Researcher: The starting design is a 90-residue minibinder: SVYFEDYNIYLAYYIVKEGDYIIPVLAGVLFNDNGSFTVLFIEDYKRPRSEEEKYKKRYSFELDGDKVYITRGDYKYVFDLDKKELERLN

Its target is a phospholipase D-like domain-containing protein from Mesorhizobium, or one domain of it: MDAMTAIGKVLKEAQSRLLVVDPYLDHTILTDFAAMAAEGVKIDLLADAFAPKTIATLVPAVQRWAAQYGAKRPIEARATAPRLLHDRLIVVDDAKVWTVSQSFKDLATRSPASITVSPAEVATLKSAAYSDMWATATPL

A model of the two together, with the target as the first chain:
Amino acid sequence: MDAMTAIGKVLKEAQSRLLVVDPYLDHTILTDFAAMAAEGVKIDLLADAFAPKTIATLVPAVQRWAAQYGAKRPIEARATAPRLLHDRLIVVDDAKVWTVSQSFKDLATRSPASITVSPAEVATLKSAAYSDMWATATPL
Amino acid sequence: SVYFEDYNIYLAYYIVKEGDYIIPVLAGVLFNDNGSFTVLFIEDYKRPRSEEEKYKKRYSFELDGDKVYITRGDYKYVFDLDKKELERLN
């Protein structure tokens, strides 16, 4: 459970925005994790079109979240073209980057995992790269 | 959860926990040819938290021709794969 506790702590640190990058995102990011973030924090979810059956459960989960929370917990999900995502990470407030050793769907089944803060130089590069990918990704 | 390849329809089932309630979510998702998704329906009636084990264990999808007979805890449905329509039977 150390990884689950650590992820909750990371999500609670966000003050303005969380960008979650995971090629295999599914509904579990919402059912098991996202409510740990403070109200008002924008939650941006970036998945990869390579795994459409996995993404398929994310789409109705995002619709339900938006209906339940509205502007109190703003959310958006997008997908990149297939095979463009190679990282699993959380970008906190466009600044800190935490890498996660497993996809969130695997964390939800309590698989062993680690979460590690990236050095500032790497965090700057990753944050910029994924902000660019987010800008061109297709809304789900 | 079950995928009907000939129709590009995915029937998703998962449970949301929310305080004293659970929300067993049943949703139909169409995979469009252009890579986008269409949500065909969402059935998400709340149930008491005490029923969690029932809704985790009592669900099924049974194909008969173009129709899928669905059990979701105490609820039963038929989903027509051609018409893309869900009907609750009880």

How does the binder sit?

Modeller: Every structure and effect here is computed by structure prediction, not measured. The binder lays its strands across a mostly helical patch. Its Y14 meets target H27, T31 and A61, while its A27, V29, V39 and I42 surround target P60. Binder F37 rests in a hydrophobic site, and binder D44 forms a salt bridge with target R64.

Researcher: Binder V16 touches target T31, and binder A27 target P60. How does V16I+A27M rank against the start?

Modeller: The starting design is predicted to bind far more strongly and remains the parent. The variant has no reliable placement. Methionine may crowd target P60, but either edit could be responsible.

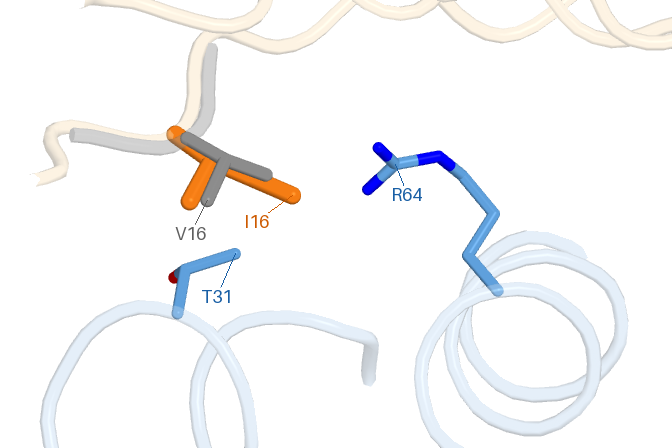
V16I near target T31 and R64, with the variant laid onto the parent's pose, the old side chain gray, the new one orange and target residues blue. In every panel, a dashed line is a polar contact in that particular model; the description keeps to bonds found in a majority of the models.

Researcher: Binder Y13, on strand 2, has no consistent target contact. Which way does binding move with Y13T?

Modeller: Sharply upward in the prediction, so this becomes the parent. Threonine makes no consistent contact either, leaving the gain unexplained. Its preference for strands might steady the sheet.

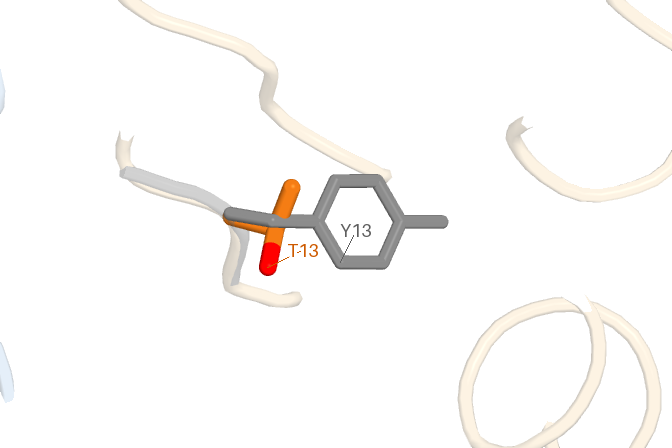
Y13T, with no target residue close enough to draw.

Researcher: What does D44E, at the salt bridge to target R64, do to affinity?

Modeller: Predicted affinity decreases, and the parent stays. The bridge survives, and binder Y10 gains contact with target K53. Perhaps the longer side chain fits less comfortably despite its matching charge.

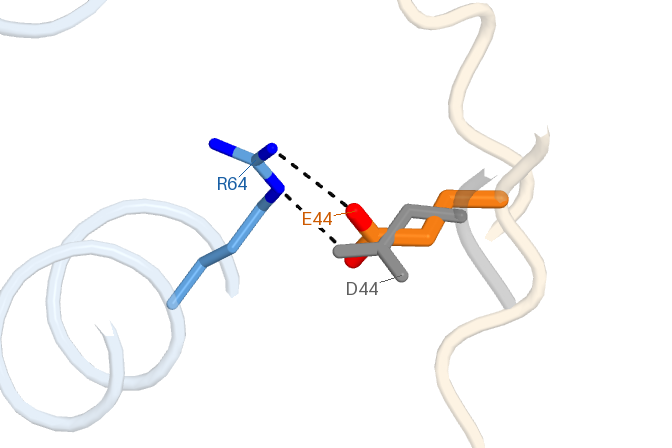
D44E beside target R64.

Researcher: Binder A12 grazes target T57, and binder I23 lies against target R64. Which binds more strongly, A12P+I23F or the parent?

Modeller: Neither; they look equivalent in the model, so the parent is kept. Both contacts persist and binder V16 reaches target R64, suggesting the interface accommodates this pair.

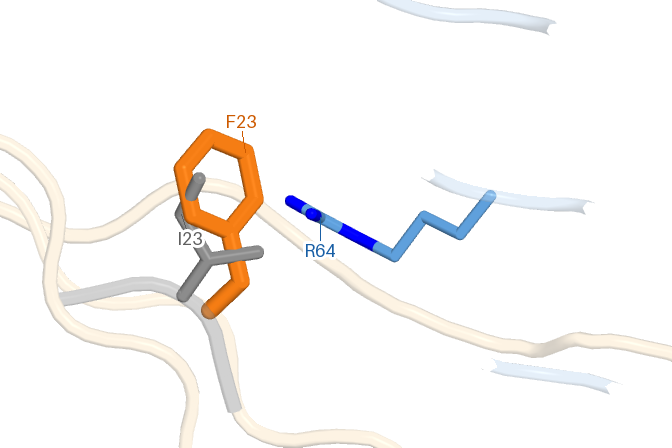
I23F beside target R64.

Researcher: Binder Y10 rests on target A56, and binder E18 hydrogen-bonds to target Q68. Where does Y10F+E18L take binding?

Modeller: Far downward, by prediction, and both edits are dropped. No dependable pose emerges. Each edit removes a polar group, and either loss might matter.

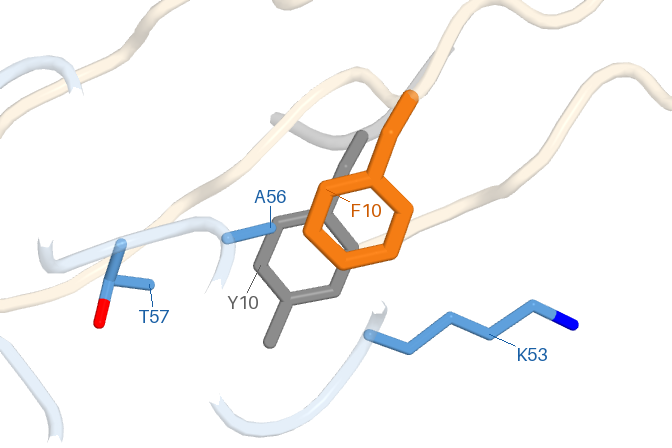
Y10F near target K53, A56 and T57.

Researcher: Binder A27 contacts target P60, and binder V39 target V59, P60 and Q63. How does A27I+V39H affect affinity?

Modeller: Computed affinity falls steeply, so the parent stands. The variant cannot be placed with confidence. Two larger side chains may leave too little room for the target's proline.

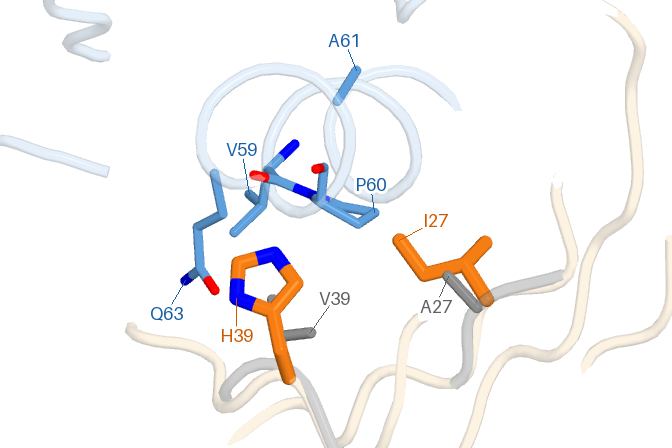
A27I+V39H laid onto the parent's pose, near target V59, P60, A61 and Q63.

Researcher: Binder Y14 lies against target H27, T31 and A61. How does Y14R compare with the parent?

Modeller: The parent is expected to bind far more strongly and is retained. The variant's pose is uncertain. A flexible, charged arginine probably cannot replace the ring's broad packing surface.

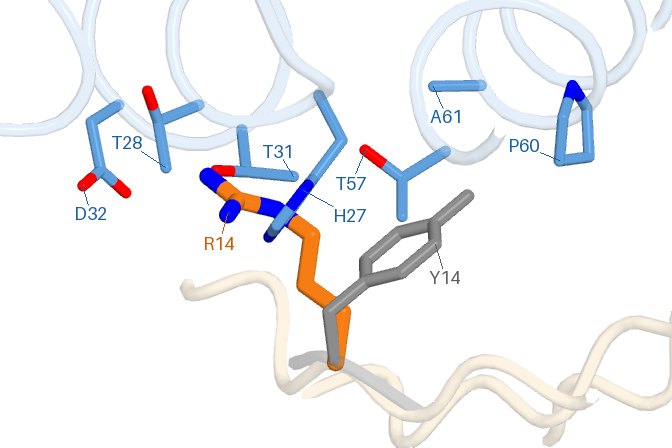
Y14R laid onto the parent's pose, near target H27, T28, T31, D32, T57, P60 and A61.

Researcher: Binder F37 nestles among target P52, I55, A56, V59 and L140. Which direction does binding take with F37L?

Modeller: Steeply downward in the model, so phenylalanine stays. No convincing arrangement appears. Leucine is hydrophobic too, but may be too small to span this site.

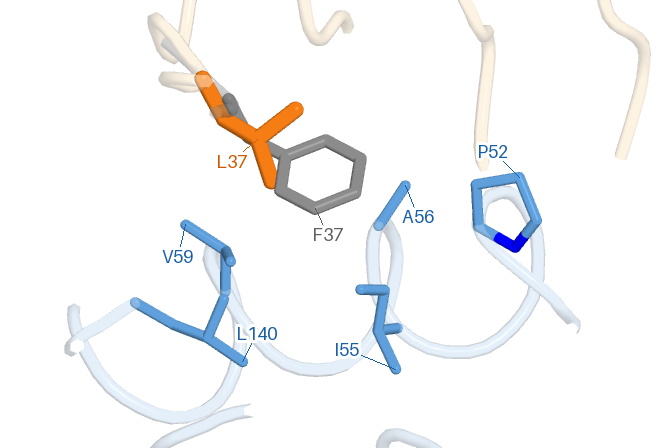
F37L among target P52, I55, A56, V59 and L140.

Researcher: What is the effect of Y10L, where the tyrosine meets target A56?

Modeller: Predicted affinity decreases greatly, and the edit is discarded. Placement is again unreliable. Both replacements of binder Y10 lose its hydroxyl, which may matter, although Y10F came paired with another edit.

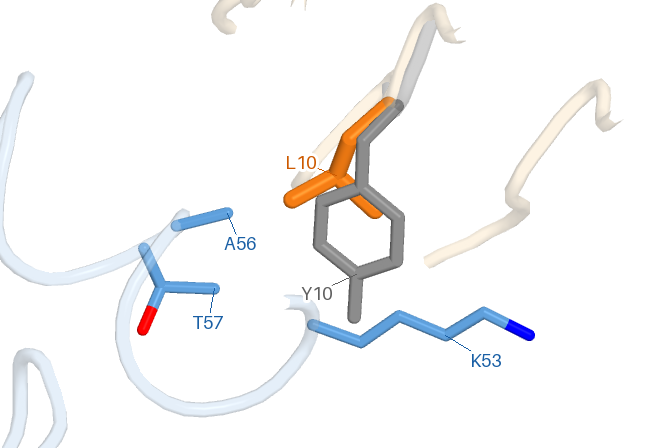
Y10L laid onto the parent's pose, near target K53, A56 and T57.

Researcher: Binder F31, on strand 3, covers target P52, K53 and A56. How does F31E rank?

Modeller: The variant is predicted to bind far more strongly and becomes the parent. Glutamate only brushes target P52. Binder Y10 gains target P52 and K53, and binder A12 settles onto target T57. Meanwhile binder Y3, I23 and F37 lose packing against target K53, R64 and A56, respectively. Removing the ring may let strand 2 sit closer, and the negative charge may suit target K53, though no salt bridge appears.

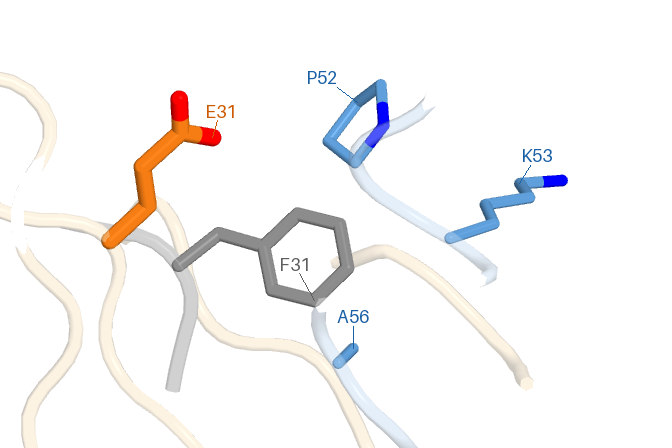
F31E near target P52, K53 and A56.

Researcher: Target R64 is now grazed by binder I23 and packed against binder V25. Which way does I23Y+V25Q move binding?

Modeller: Downward, as modelled, so neither edit is kept. Both new residues touch target R64, and binder F37 and V39 gain target A56 and P60, respectively. But binder I42 loses target Q63 and R64, which may outweigh those gains.

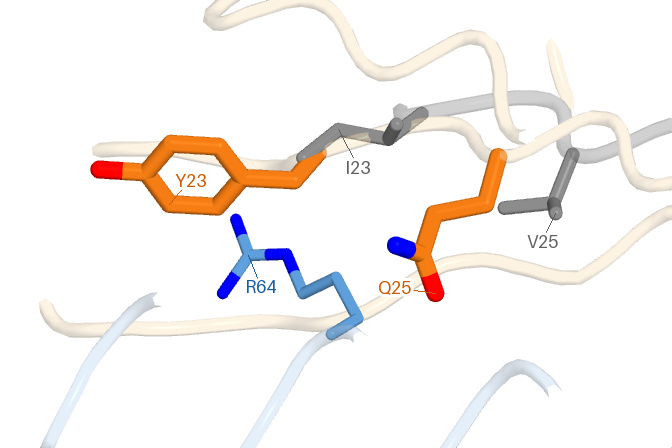
I23Y+V25Q beside target R64.

Researcher: Binder A27 sits on target P60, and binder S36 skims target T138 and P139. What does A27M+S36E do to affinity?

Modeller: Expected affinity decreases, leaving the parent in place. The binder docks differently, with methionine on target A56 and V59 and glutamate hydrogen-bonded to target H27. Crowding at binder position 27 would fit all its variants, but none isolates it.

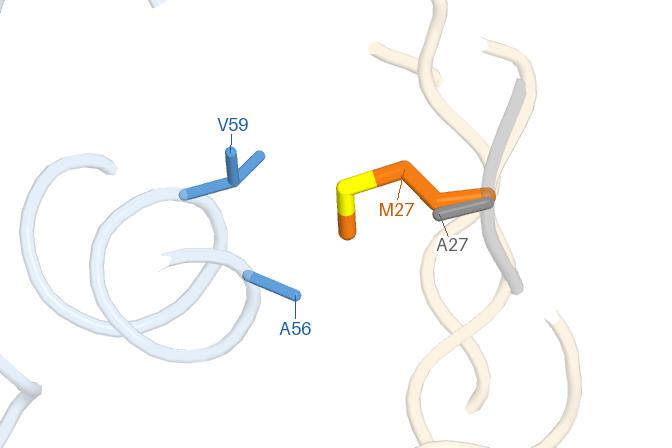
A27M near target A56 and V59, with the parent laid onto the new pose.

Researcher: Binder S1, in a loop, just reaches target K53. Is S1D or the parent stronger?

Modeller: The parent, by prediction, and it stays. Aspartate only brushes target K53 and T57, and such faint contacts do not explain the loss.

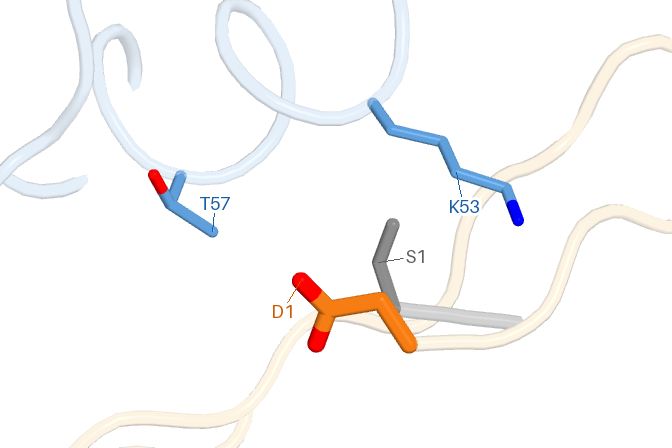
S1D near target K53 and T57.

Researcher: Binder D44 still pairs with target R64. Where does binding go with D44A?

Modeller: Predicted binding drops sharply, so aspartate is retained. Alanine makes no lasting contact, and the pose changes. The salt bridge probably helps orient the binder.

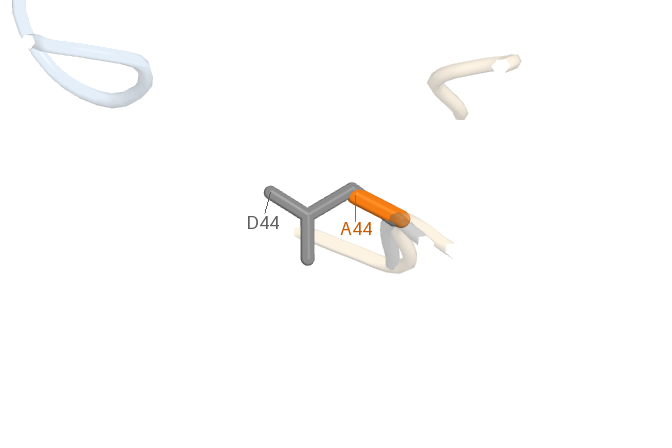
D44A, with the parent laid onto the new pose and no target residue close enough to draw.

Researcher: Binder Y3 lightly touches target K53, while binder E85, on strand 8, has no regular contact. How does Y3H+E85T affect affinity?

Modeller: Computed affinity increases, making this the parent. Histidine still only grazes target K53, and threonine stays off the interface. These contacts do not explain the gain, and neither edit can be credited alone.

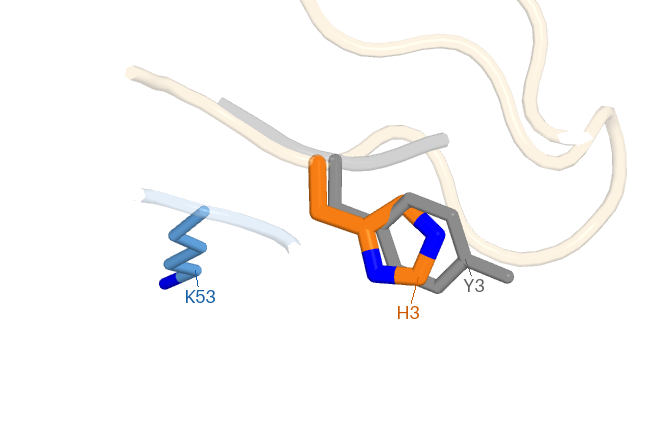
Y3H beside target K53.

Researcher: In this parent, binder S1 hydrogen-bonds to the backbone of target K53. How does S1K rank?

Modeller: The parent is predicted to bind more strongly, so serine stays. Lysine lies against target K53 and T57 but lacks that hydrogen bond. Together with S1D, this suggests a small, neutral polar residue suits the spot.

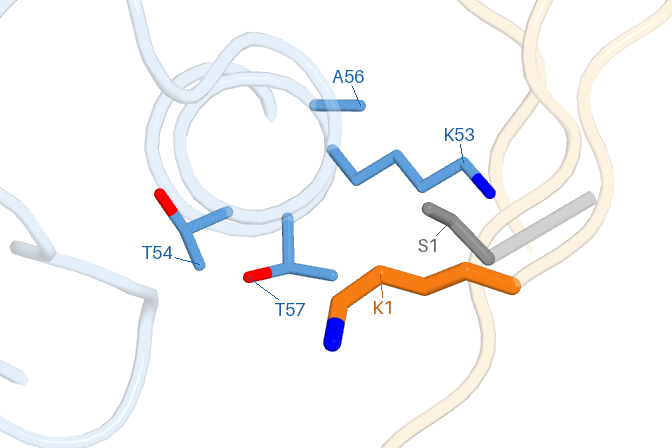
S1K near target K53, T54, A56 and T57.

Researcher: Which design is best overall?

Modeller: The one carrying Y3H+Y13T+F31E+E85T, which has a confidently modelled interface and is predicted to bind far more strongly than the start: SVHFEDYNIYLATYIVKEGDYIIPVLAGVLENDNGSFTVLFIEDYKRPRSEEEKYKKRYSFELDGDKVYITRGDYKYVFDLDKKTLERLN

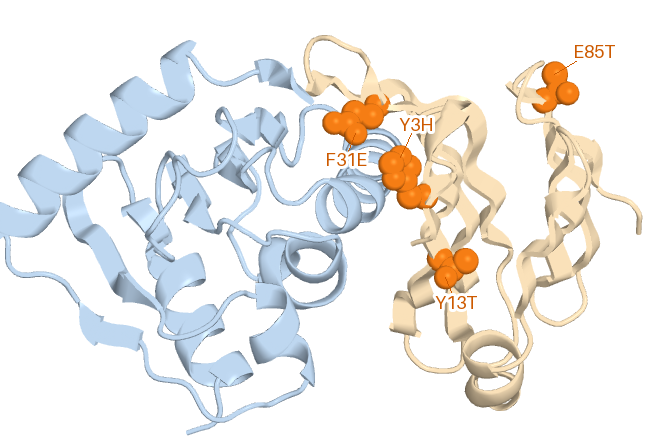
The whole final complex, with the target pale blue, the binder pale orange and side chains that differ from the start as orange spheres.

Researcher: What does this target want from a binder?

Modeller: The predictions favor a sheet with aromatic anchors: binder Y10 over target P52, K53 and A56, binder Y14 against target H27, T31 and A61, and binder F37 among target P52, I55, V59 and L140. Compact nonpolar side chains at binder A27, V29, V39 and I42 cover the helix around target P60. Target R64 takes packing from binder V25 and a salt bridge from binder D44, where aspartate does better than glutamate.

At the binder's margins, they favor serine at position 1 and glutamate over phenylalanine at 31. Threonine at 13 and the Y3H+E85T pair help with little or no direct contact. They disfavor replacing the aromatic anchors, removing the salt bridge, putting a charged side chain at binder position 1 and, less certainly, adding bulk over target P60.